Mutating a nanobody against the UPF0235 protein A2Z05_01515

The target was the UPF0235 protein A2Z05_01515 from Chloroflexota.

Target sequence: MNQLSTSGQGSQRLSVKVTPHAGRSEITGFSDGVLRVRIAAPPVEGRANRELIDLLSRALGLGKSSLTIIKGQTSRQKVVAVAGITREEIIKRLSV

Starting nanobody, numbered sequentially rather than by an antibody scheme: EVQLVESGGGLVQAGGSLRLSCVASGIILSISVIAWYRQPPGNERDWVATINSRGTFYADSVKGRFTVSRDNAKNTLYLQMNSLEPEDTATYYCWDVRKNIWGQGTLVTVSS

A model of the two together, with the target as the first chain:
Amino acid sequence: MNQLSTSGQGSQRLSVKVTPHAGRSEITGFSDGVLRVRIAAPPVEGRANRELIDLLSRALGLGKSSLTIIKGQTSRQKVVAVAGITREEIIKRLSV
Amino acid sequence: EVQLVESGGGLVQAGGSLRLSCVASGIILSISVIAWYRQPPGNERDWVATINSRGTFYADSVKGRFTVSRDNAKNTLYLQMNSLEPEDTATYYCWDVRKNIWGQGTLVTVSS
């Protein structure tokens, strides 16, 4: 059982609240299980979501294929599935 | 204005060691989330390590060989790289995770 703690557990869910932003994309907070981000993307379908995935990939140190928006594709309130790390690890990597 | 400046890169033989620095201004590193990334020639940037108030976290490919530390008095982050391999050749960057601000990078070349 060489993968008992993390790699055998499927994906974890991360709630994200997205605010459109004309400047640089950034993470503005993480509290009560909700990650707050400002996303700089043109108003073209799919661009904000790709920028969000790029940002989360870098913030968590995971490949983009480990991250999937499973709810809220067209909403400011989204749920992202995160594969390959535990919920505890997600919290640790995203916390100040 | 937030600014991150990396230094300490150079040419090193496989098996050797090198220490990189990231000097920060406009932020206080002890209350920031900072990552080291590297970009091998012709490839995308890969995560190396992250430090925040809860600890340090490493990519599997560097665990046991690389160590991140912080000197709060100098507002400087260090990456100690030991047991270097040619595949560690890359430009190394520090990155303020939340503000999404990158340094300019420092080149590390590991020869076989």
């Amino acid at each position: 059982m060489n993968q008992l703690s993390t790699s055998g557990q499927g994906s974890q869910r991360l709630s994200v609240k997205v605010t459109p932003h004309a400047g640089r994309s950034e993470i503005t907070g993480f509290s009560d299980g909700v990650l707050r981000v400002r996303i700089a993307a043109p108003p073209v379908e799919g661009r904000a979501n790709r920028e969000l995935i790029d940002l989360l990939s870098r913030a968590l140190g995971l490949g983009k294929s480990s991250l999937t928006i499973i709810k809220g594709q067209t909403s400011r309130q989204k749920v992202v599935a995160v594969a390959g790390i535990t919920r505890e690890e997600i919290i640790k990597r995203l916390s100040v | 204005e937030v600014q991150l400046v990396e230094s300490g890169g150079g040419l090193v033989q496989a098996g050797g060691s090198l220490r990189l620095s990231c000097v920060a201004s406009g932020i206080i590193l002890s209350i920031s989330v900072i990552a080291w990334y590297r970009q091998p020639p012709g490839n995308e940037r890969d995560w190396v390590a992250t430090i925040n108030s809860r600890g340090t976290f490493y990519a599997d490919s560097v665990k046991g060989r690389f160590t991140v530390s912080r000197d709060n008095a100098k507002n400087t982050l260090y990456l100690q790289m030991n047991s270097l391999e040619p595949e560690d050749t890359a430009t190394y960057y520090c990155w303020d995770v939340r503000k999404n601000i990158w340094g300019q990078g420092t080149l590390v070349t590991v020869s076989s």

Every structure and effect described here came from a computed prediction of the interface, not from a measurement.

Relative to the starting design, which was the first reference, Asn52 to His made the nanobody a far poorer predicted binder. Asn52, in CDR2, had hydrogen bonded to the backbone of target Lys92 and Ser95 and rested against Val96. With histidine, the complex could not be modelled reliably. The bulkier ring may have been unable to reproduce the bonds of the small amide.

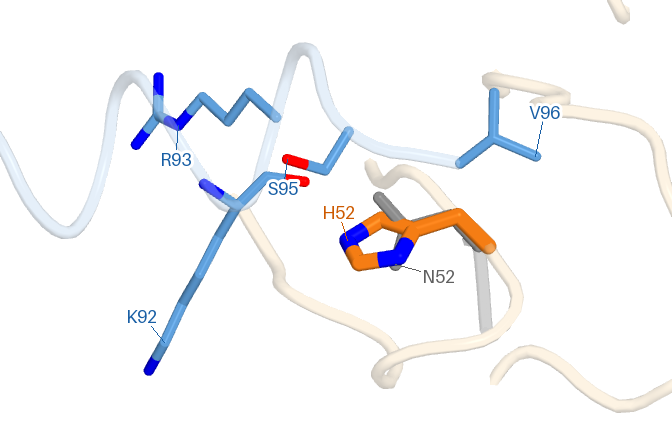
Asn52 to His, with the old side chain in gray, the new one in orange, and target Lys92, Arg93, Ser95 and Val96 in blue. The close-ups each come from a single predicted structure, whose polar contacts are dashed; the description keeps to bonds found in a majority of the models.

The Asn100 to Ser variant was predicted to be strongly detrimental. In CDR3, Asn100 had lain against target Arg24 and hydrogen bonded to the backbone of Ser25. Serine was perhaps too short to do both, although there was no dependable structure to check this against.

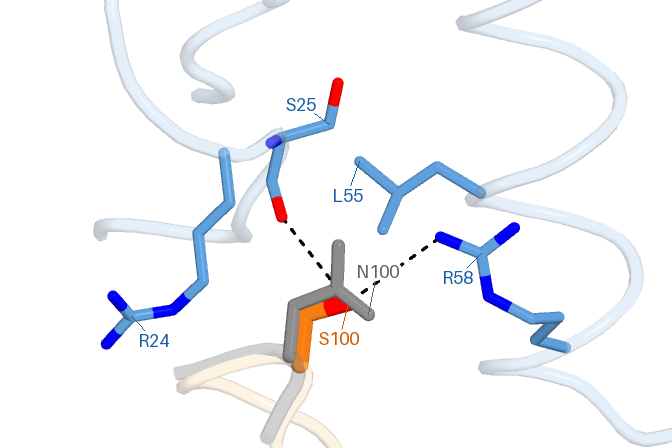
Asn100 to Ser, near target Arg24, Ser25, Leu55 and Arg58.

Applied together to the reference, Arg98 to Ile and Asn100 to Gln strongly disfavored predicted binding. Arg98, also in CDR3, had paired backbone to backbone with target strand residue Ile27, packed against Ile27 and Val96, and hydrogen bonded to the backbone of Leu94. The variant's placement on the target was uncertain, and neither mutation could be blamed alone.

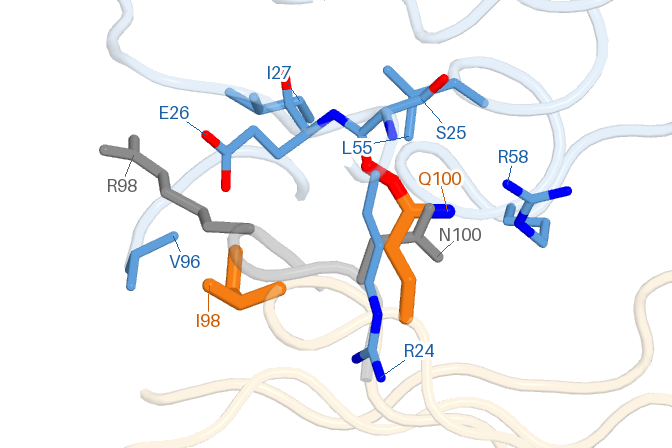
Arg98 to Ile and Asn100 to Gln, with target residues including Arg24, Ser25, Ile27 and Val96.

Introducing Ile31 to Met into CDR1 left the predicted affinity about the same. Both side chains only grazed target Val96, which suggested a peripheral position. Binder Val33 gained a contact with that valine, without evident benefit, and the mutation was not kept.

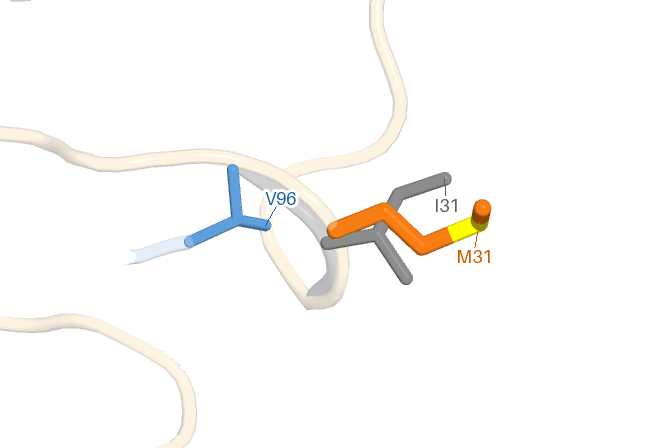
Ile31 to Met, near target Val96.

Compared with the reference, Phe57 to Leu gave a poorer predicted binder. The CDR2 phenylalanine had lain across Lys92 and Arg93 of a target helix, whereas leucine reached only Arg93. A flat ring probably covered the long aliphatic stems of these residues better. A new contact between binder Asn100 and target Leu55 did not make up the difference.

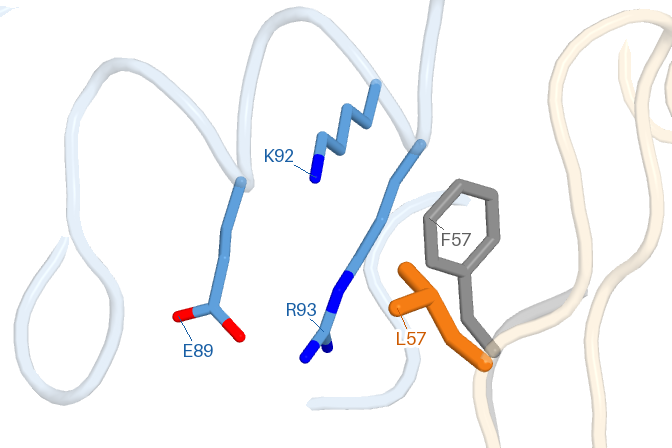
Phe57 to Leu, beside target Glu89, Lys92 and Arg93.

For the Lys99 to Gln variant, the computed verdict was a large loss. This CDR3 position kept its backbone hydrogen bond to target Arg24, and binder Trp95 and Asn100 even gained contacts with target Leu55 and Arg58, respectively. The contacts therefore did not explain the result. One possibility was that lysine's positive charge complemented the nearby target Glu26, though no salt bridge was seen.

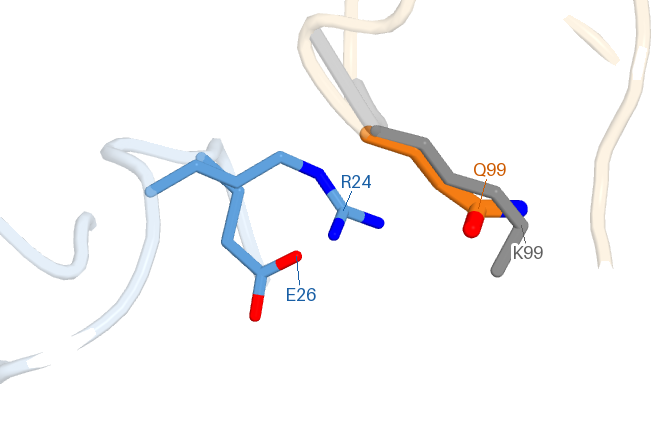
Lys99 to Gln, near target Arg24 and Glu26.

Made together in the reference, Ile31 to Phe and Arg98 to His favored predicted binding, and this variant became the new reference. Phe31 still only brushed target Val96. His98 kept the backbone pairing and packing with target Ile27 and the hydrogen bond to Leu94, but lost contact with Val96, against which binder Val33 now packed. Arginine was evidently not required at position 98, but the gain could not be assigned to either mutation alone.

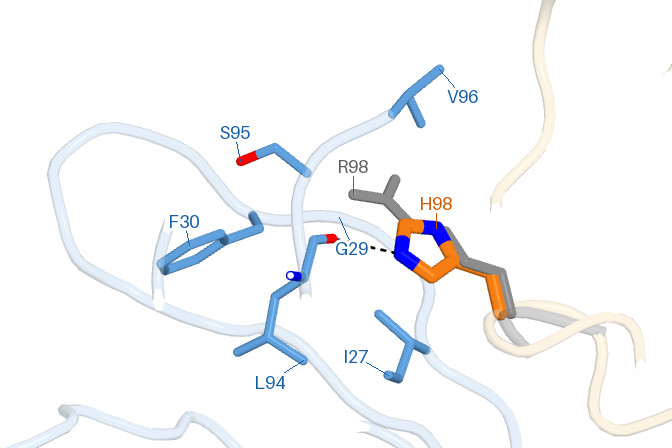
Arg98 to His, among target Ile27, Gly29, Phe30, Leu94, Ser95 and Val96.

Introducing Lys99 to Gly sharply lowered the expected affinity. The backbone hydrogen bond to target Arg24 disappeared, leaving only glancing contact with Arg24, Ser25 and Glu26, although binder Trp95 gained packing against target Leu55. Glycine removed a charge and added flexibility, and either could have loosened this part of CDR3.

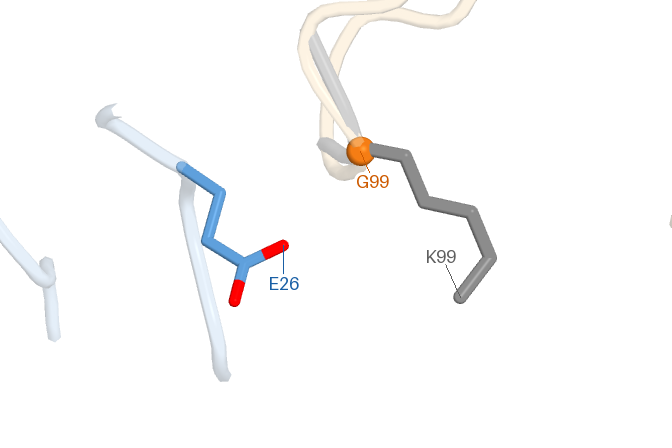
Lys99 to Gly, near target Glu26.

Relative to the reference, Thr50 to Ser with Asn100 to Ile produced a much poorer predicted binder. Thr50, in CDR2, had scarcely reached target Arg93, while Asn100 had packed against target Arg24 and Ser25 and bonded to the Ser25 backbone. An isoleucine side chain cannot form that bond, but with two mutations and no trustworthy model of the complex, the cause stayed unresolved.

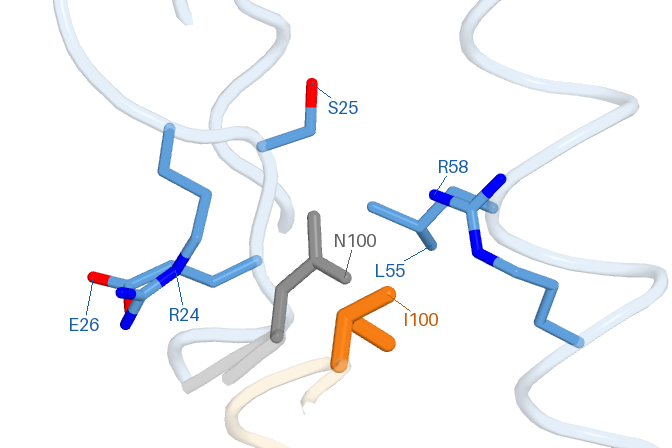
Asn100 to Ile, with target Arg24, Ser25, Glu26, Leu55 and Arg58.

The Lys99 to Pro variant was computed to be highly detrimental. Lysine had bonded to target Arg24 through its backbone, and with proline no reliable binding arrangement emerged. Besides removing the charge, proline restricts the backbone and lacks an amide hydrogen, so it may have distorted the loop.

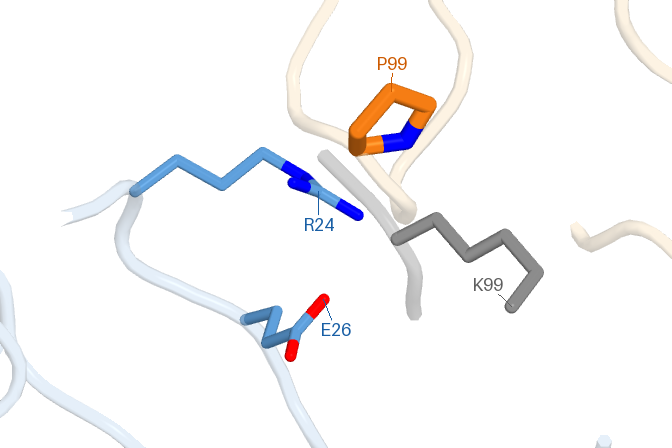
Lys99 to Pro, beside target Arg24 and Glu26.

Applied to the reference, Phe57 to Tyr disfavored modelled binding. Both rings rested on target Lys92, so the contacts offered no explanation. Taken with the leucine variant, the result suggested that this position preferred an aromatic ring without a polar hydroxyl.

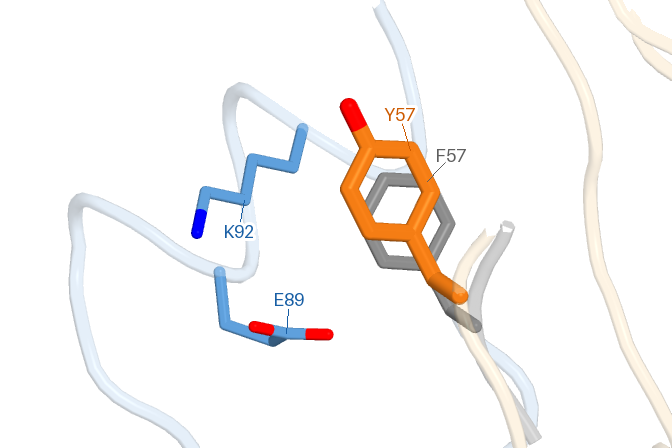
Phe57 to Tyr, next to target Glu89 and Lys92.

Introducing Asn100 to Gly greatly reduced the predicted affinity. Without a side chain, the residue lost its hydrogen bond to the target Ser25 backbone and only skimmed Arg24 and Ser25. This supported the idea that asparagine held the target loop through both its shape and its polar amide.

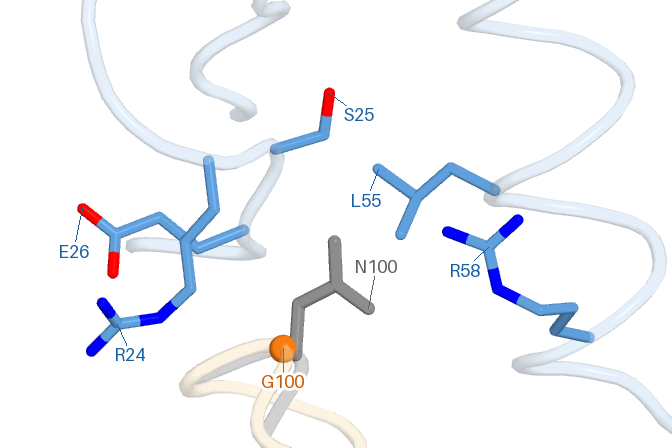
Asn100 to Gly, near target Arg24, Ser25, Glu26, Leu55 and Arg58.

Compared with the reference, Val33 to Ala made the nanobody a better predicted binder, and the mutation was carried forward. The smaller CDR1 residue still packed against Val96, the target's last residue. Around it, binder Ser53 gained a backbone-to-backbone hydrogen bond with Val96, while binder Asn52 and His98 gained packing against target Ser95 and Val96, respectively. Trimming the side chain apparently let the end of the target settle more closely among the binder's loops.

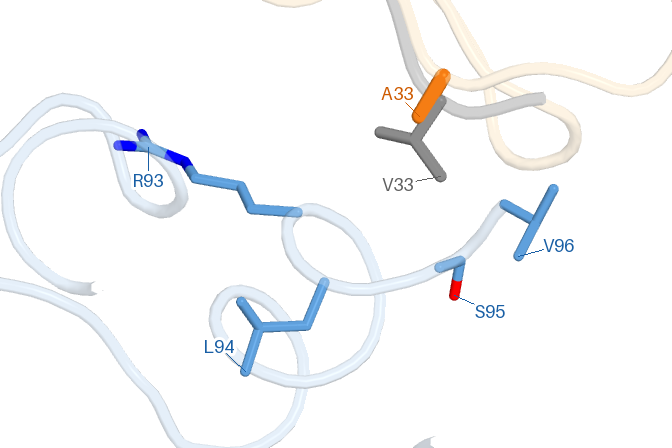
Val33 to Ala, with target Arg93, Leu94, Ser95 and Val96.

The prediction for the Ile101 to Asp variant was strongly unfavorable. The CDR3 isoleucine had packed against target Arg24, and aspartate formed a salt bridge with it instead. An ion pair does not guarantee a gain, because charged groups must shed water to meet. That cost, or the loss of nonpolar character in the loop, may have outweighed the new bridge.

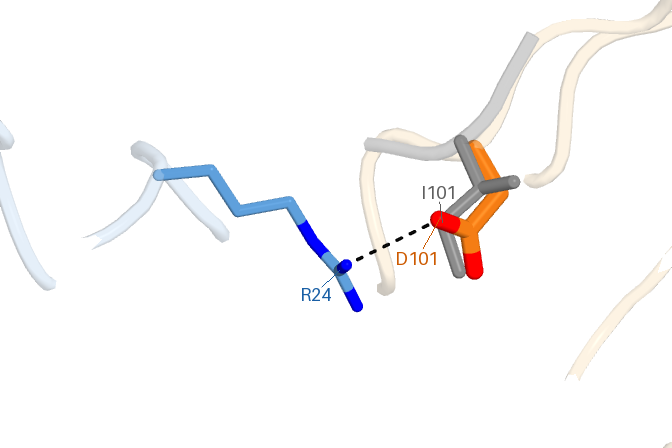
Ile101 to Asp, beside target Arg24.

Applied to the current reference, Asn100 to Ser strongly disfavored predicted binding, as it had in the starting design. This time the structure could be interpreted. Serine still lay against target Arg24 but lost both the packing and the hydrogen bond with Ser25, consistent with a side chain too short for the site.

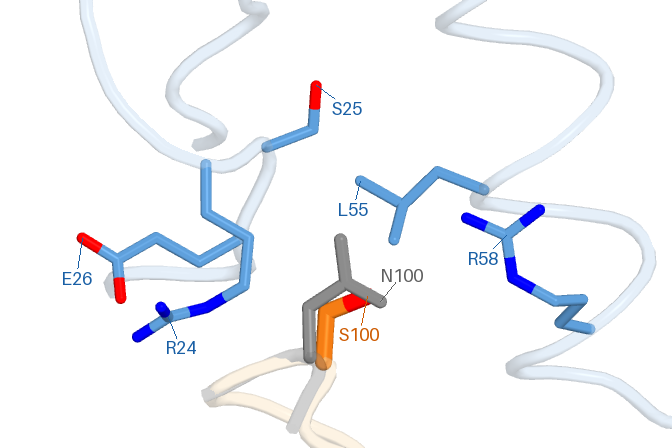
Asn100 to Ser, with target Arg24, Ser25, Glu26, Leu55 and Arg58.

Introducing Arg54 to Asp into CDR2 lowered the computed affinity by a wide margin. Aspartate retained the packing against target Lys92 and Ser95 and added a hydrogen bond to Ser95, so the contacts did not account for the loss. Reversing the charge near target Glu88 might have introduced repulsion.

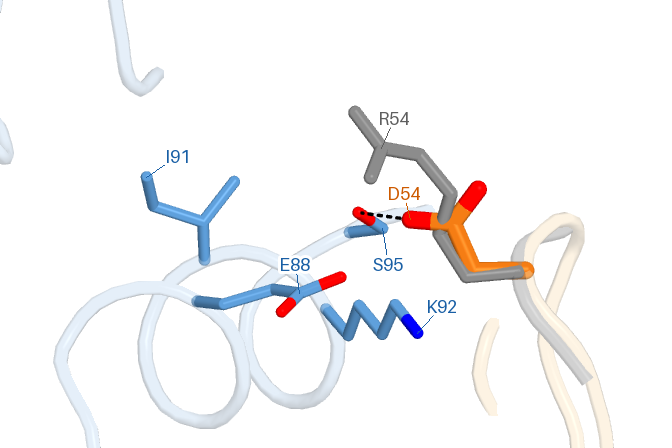
Arg54 to Asp, near target Glu88, Ile91, Lys92 and Ser95.

Relative to the reference, His98 to Tyr yielded a better predicted binder, which became the reference in turn. Tyrosine preserved the backbone pairing with target Ile27, the hydrogen bond to the Leu94 backbone, and the packing against Ile27 and Val96. It also reached target Gly29 and Ser95. The larger ring seemed to fill the space between the target's strand and its C-terminal tail more completely.

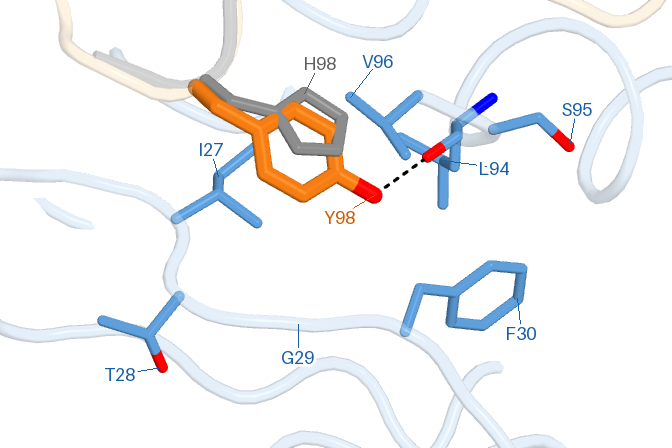
His98 to Tyr, among target residues including Ile27, Gly29, Leu94, Ser95 and Val96.

The variant combining Lys99 to Gln and Asn100 to Ser was predicted to be severely detrimental. Gln99 kept the backbone hydrogen bond to target Arg24 and also bonded to it through its side chain. Ser100 bonded to the target Ser25 backbone but lost asparagine's packing and the backbone bond to Arg24 present in this reference. Binder Tyr98 also lost contact with target Ser95. Each mutation had fared badly alone, and pairing them brought no rescue.

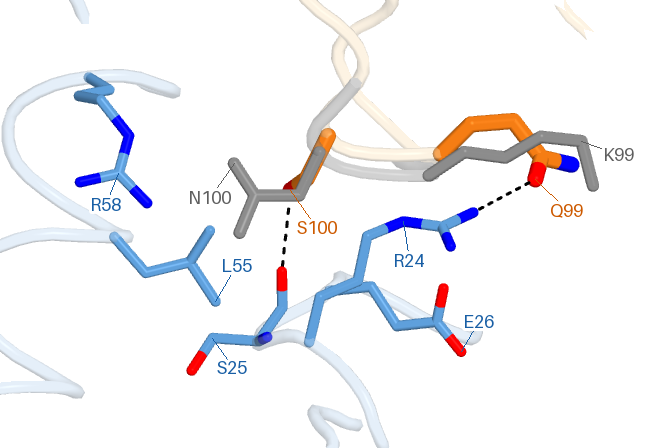
Lys99 to Gln and Asn100 to Ser, near target Arg24, Ser25, Glu26, Leu55 and Arg58.

Applied to the reference, Ile101 to Val was roughly neutral for predicted binding and was not kept. The shorter valine made only marginal contact with target Arg24, so isoleucine's close packing there appeared dispensable. The earlier loss with aspartate thus more likely reflected its charge or polarity than the missing packing.

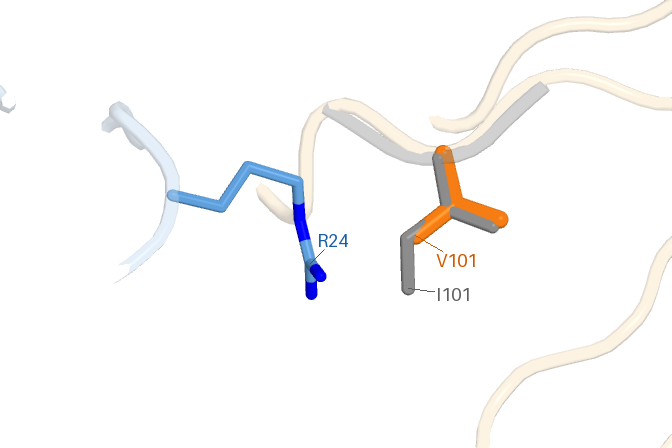
Ile101 to Val, next to target Arg24.

The best design overall carried Ile31 to Phe, Val33 to Ala and Arg98 to Tyr, the last reached by way of histidine. It was predicted to bind far better than the starting nanobody, and its interface was modelled with confidence.

Final sequence: EVQLVESGGGLVQAGGSLRLSCVASGIILSFSAIAWYRQPPGNERDWVATINSRGTFYADSVKGRFTVSRDNAKNTLYLQMNSLEPEDTATYYCWDVYKNIWGQGTLVTVSS

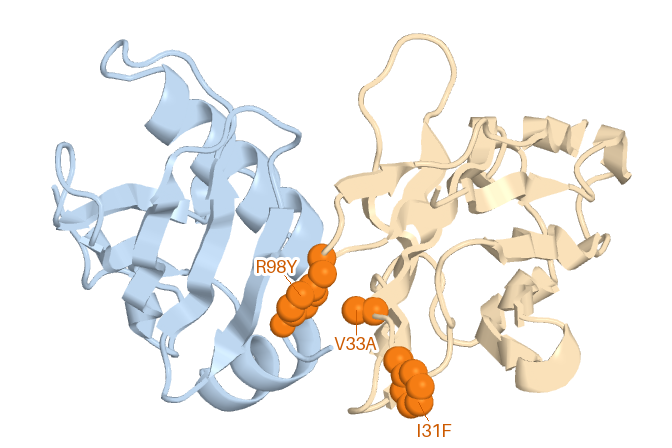
The final complex, with the target in pale blue, the binder in pale orange, and the side chains that differ from the start as orange spheres.

Taken together, the predictions favored a binder that enclosed the target's C-terminal tail while holding the loop at Arg24 and Ser25. At the tail, they favored a small alanine at binder position 33 and a large tyrosine at 98, whose backbone paired with target Ile27. In CDR2, they preferred the compact amide of Asn52, the positive Arg54 and the plain aromatic ring of Phe57. At the target loop, binder Lys99 and Asn100 outperformed every replacement tried. Binder Tyr37, Trp95 and Trp102 lay against target Arg58, with binder Trp47 and Val97 adding further packing, but none of these was varied.

Binder positions 31 and 101 accepted the other nonpolar side chains tried there. The changes to avoid, according to the predictions, were histidine at 52, leucine or tyrosine at 57, loss of the lysine at 99, a shorter side chain at 100, and aspartate at 54 or 101, even where it offered a new hydrogen bond or salt bridge.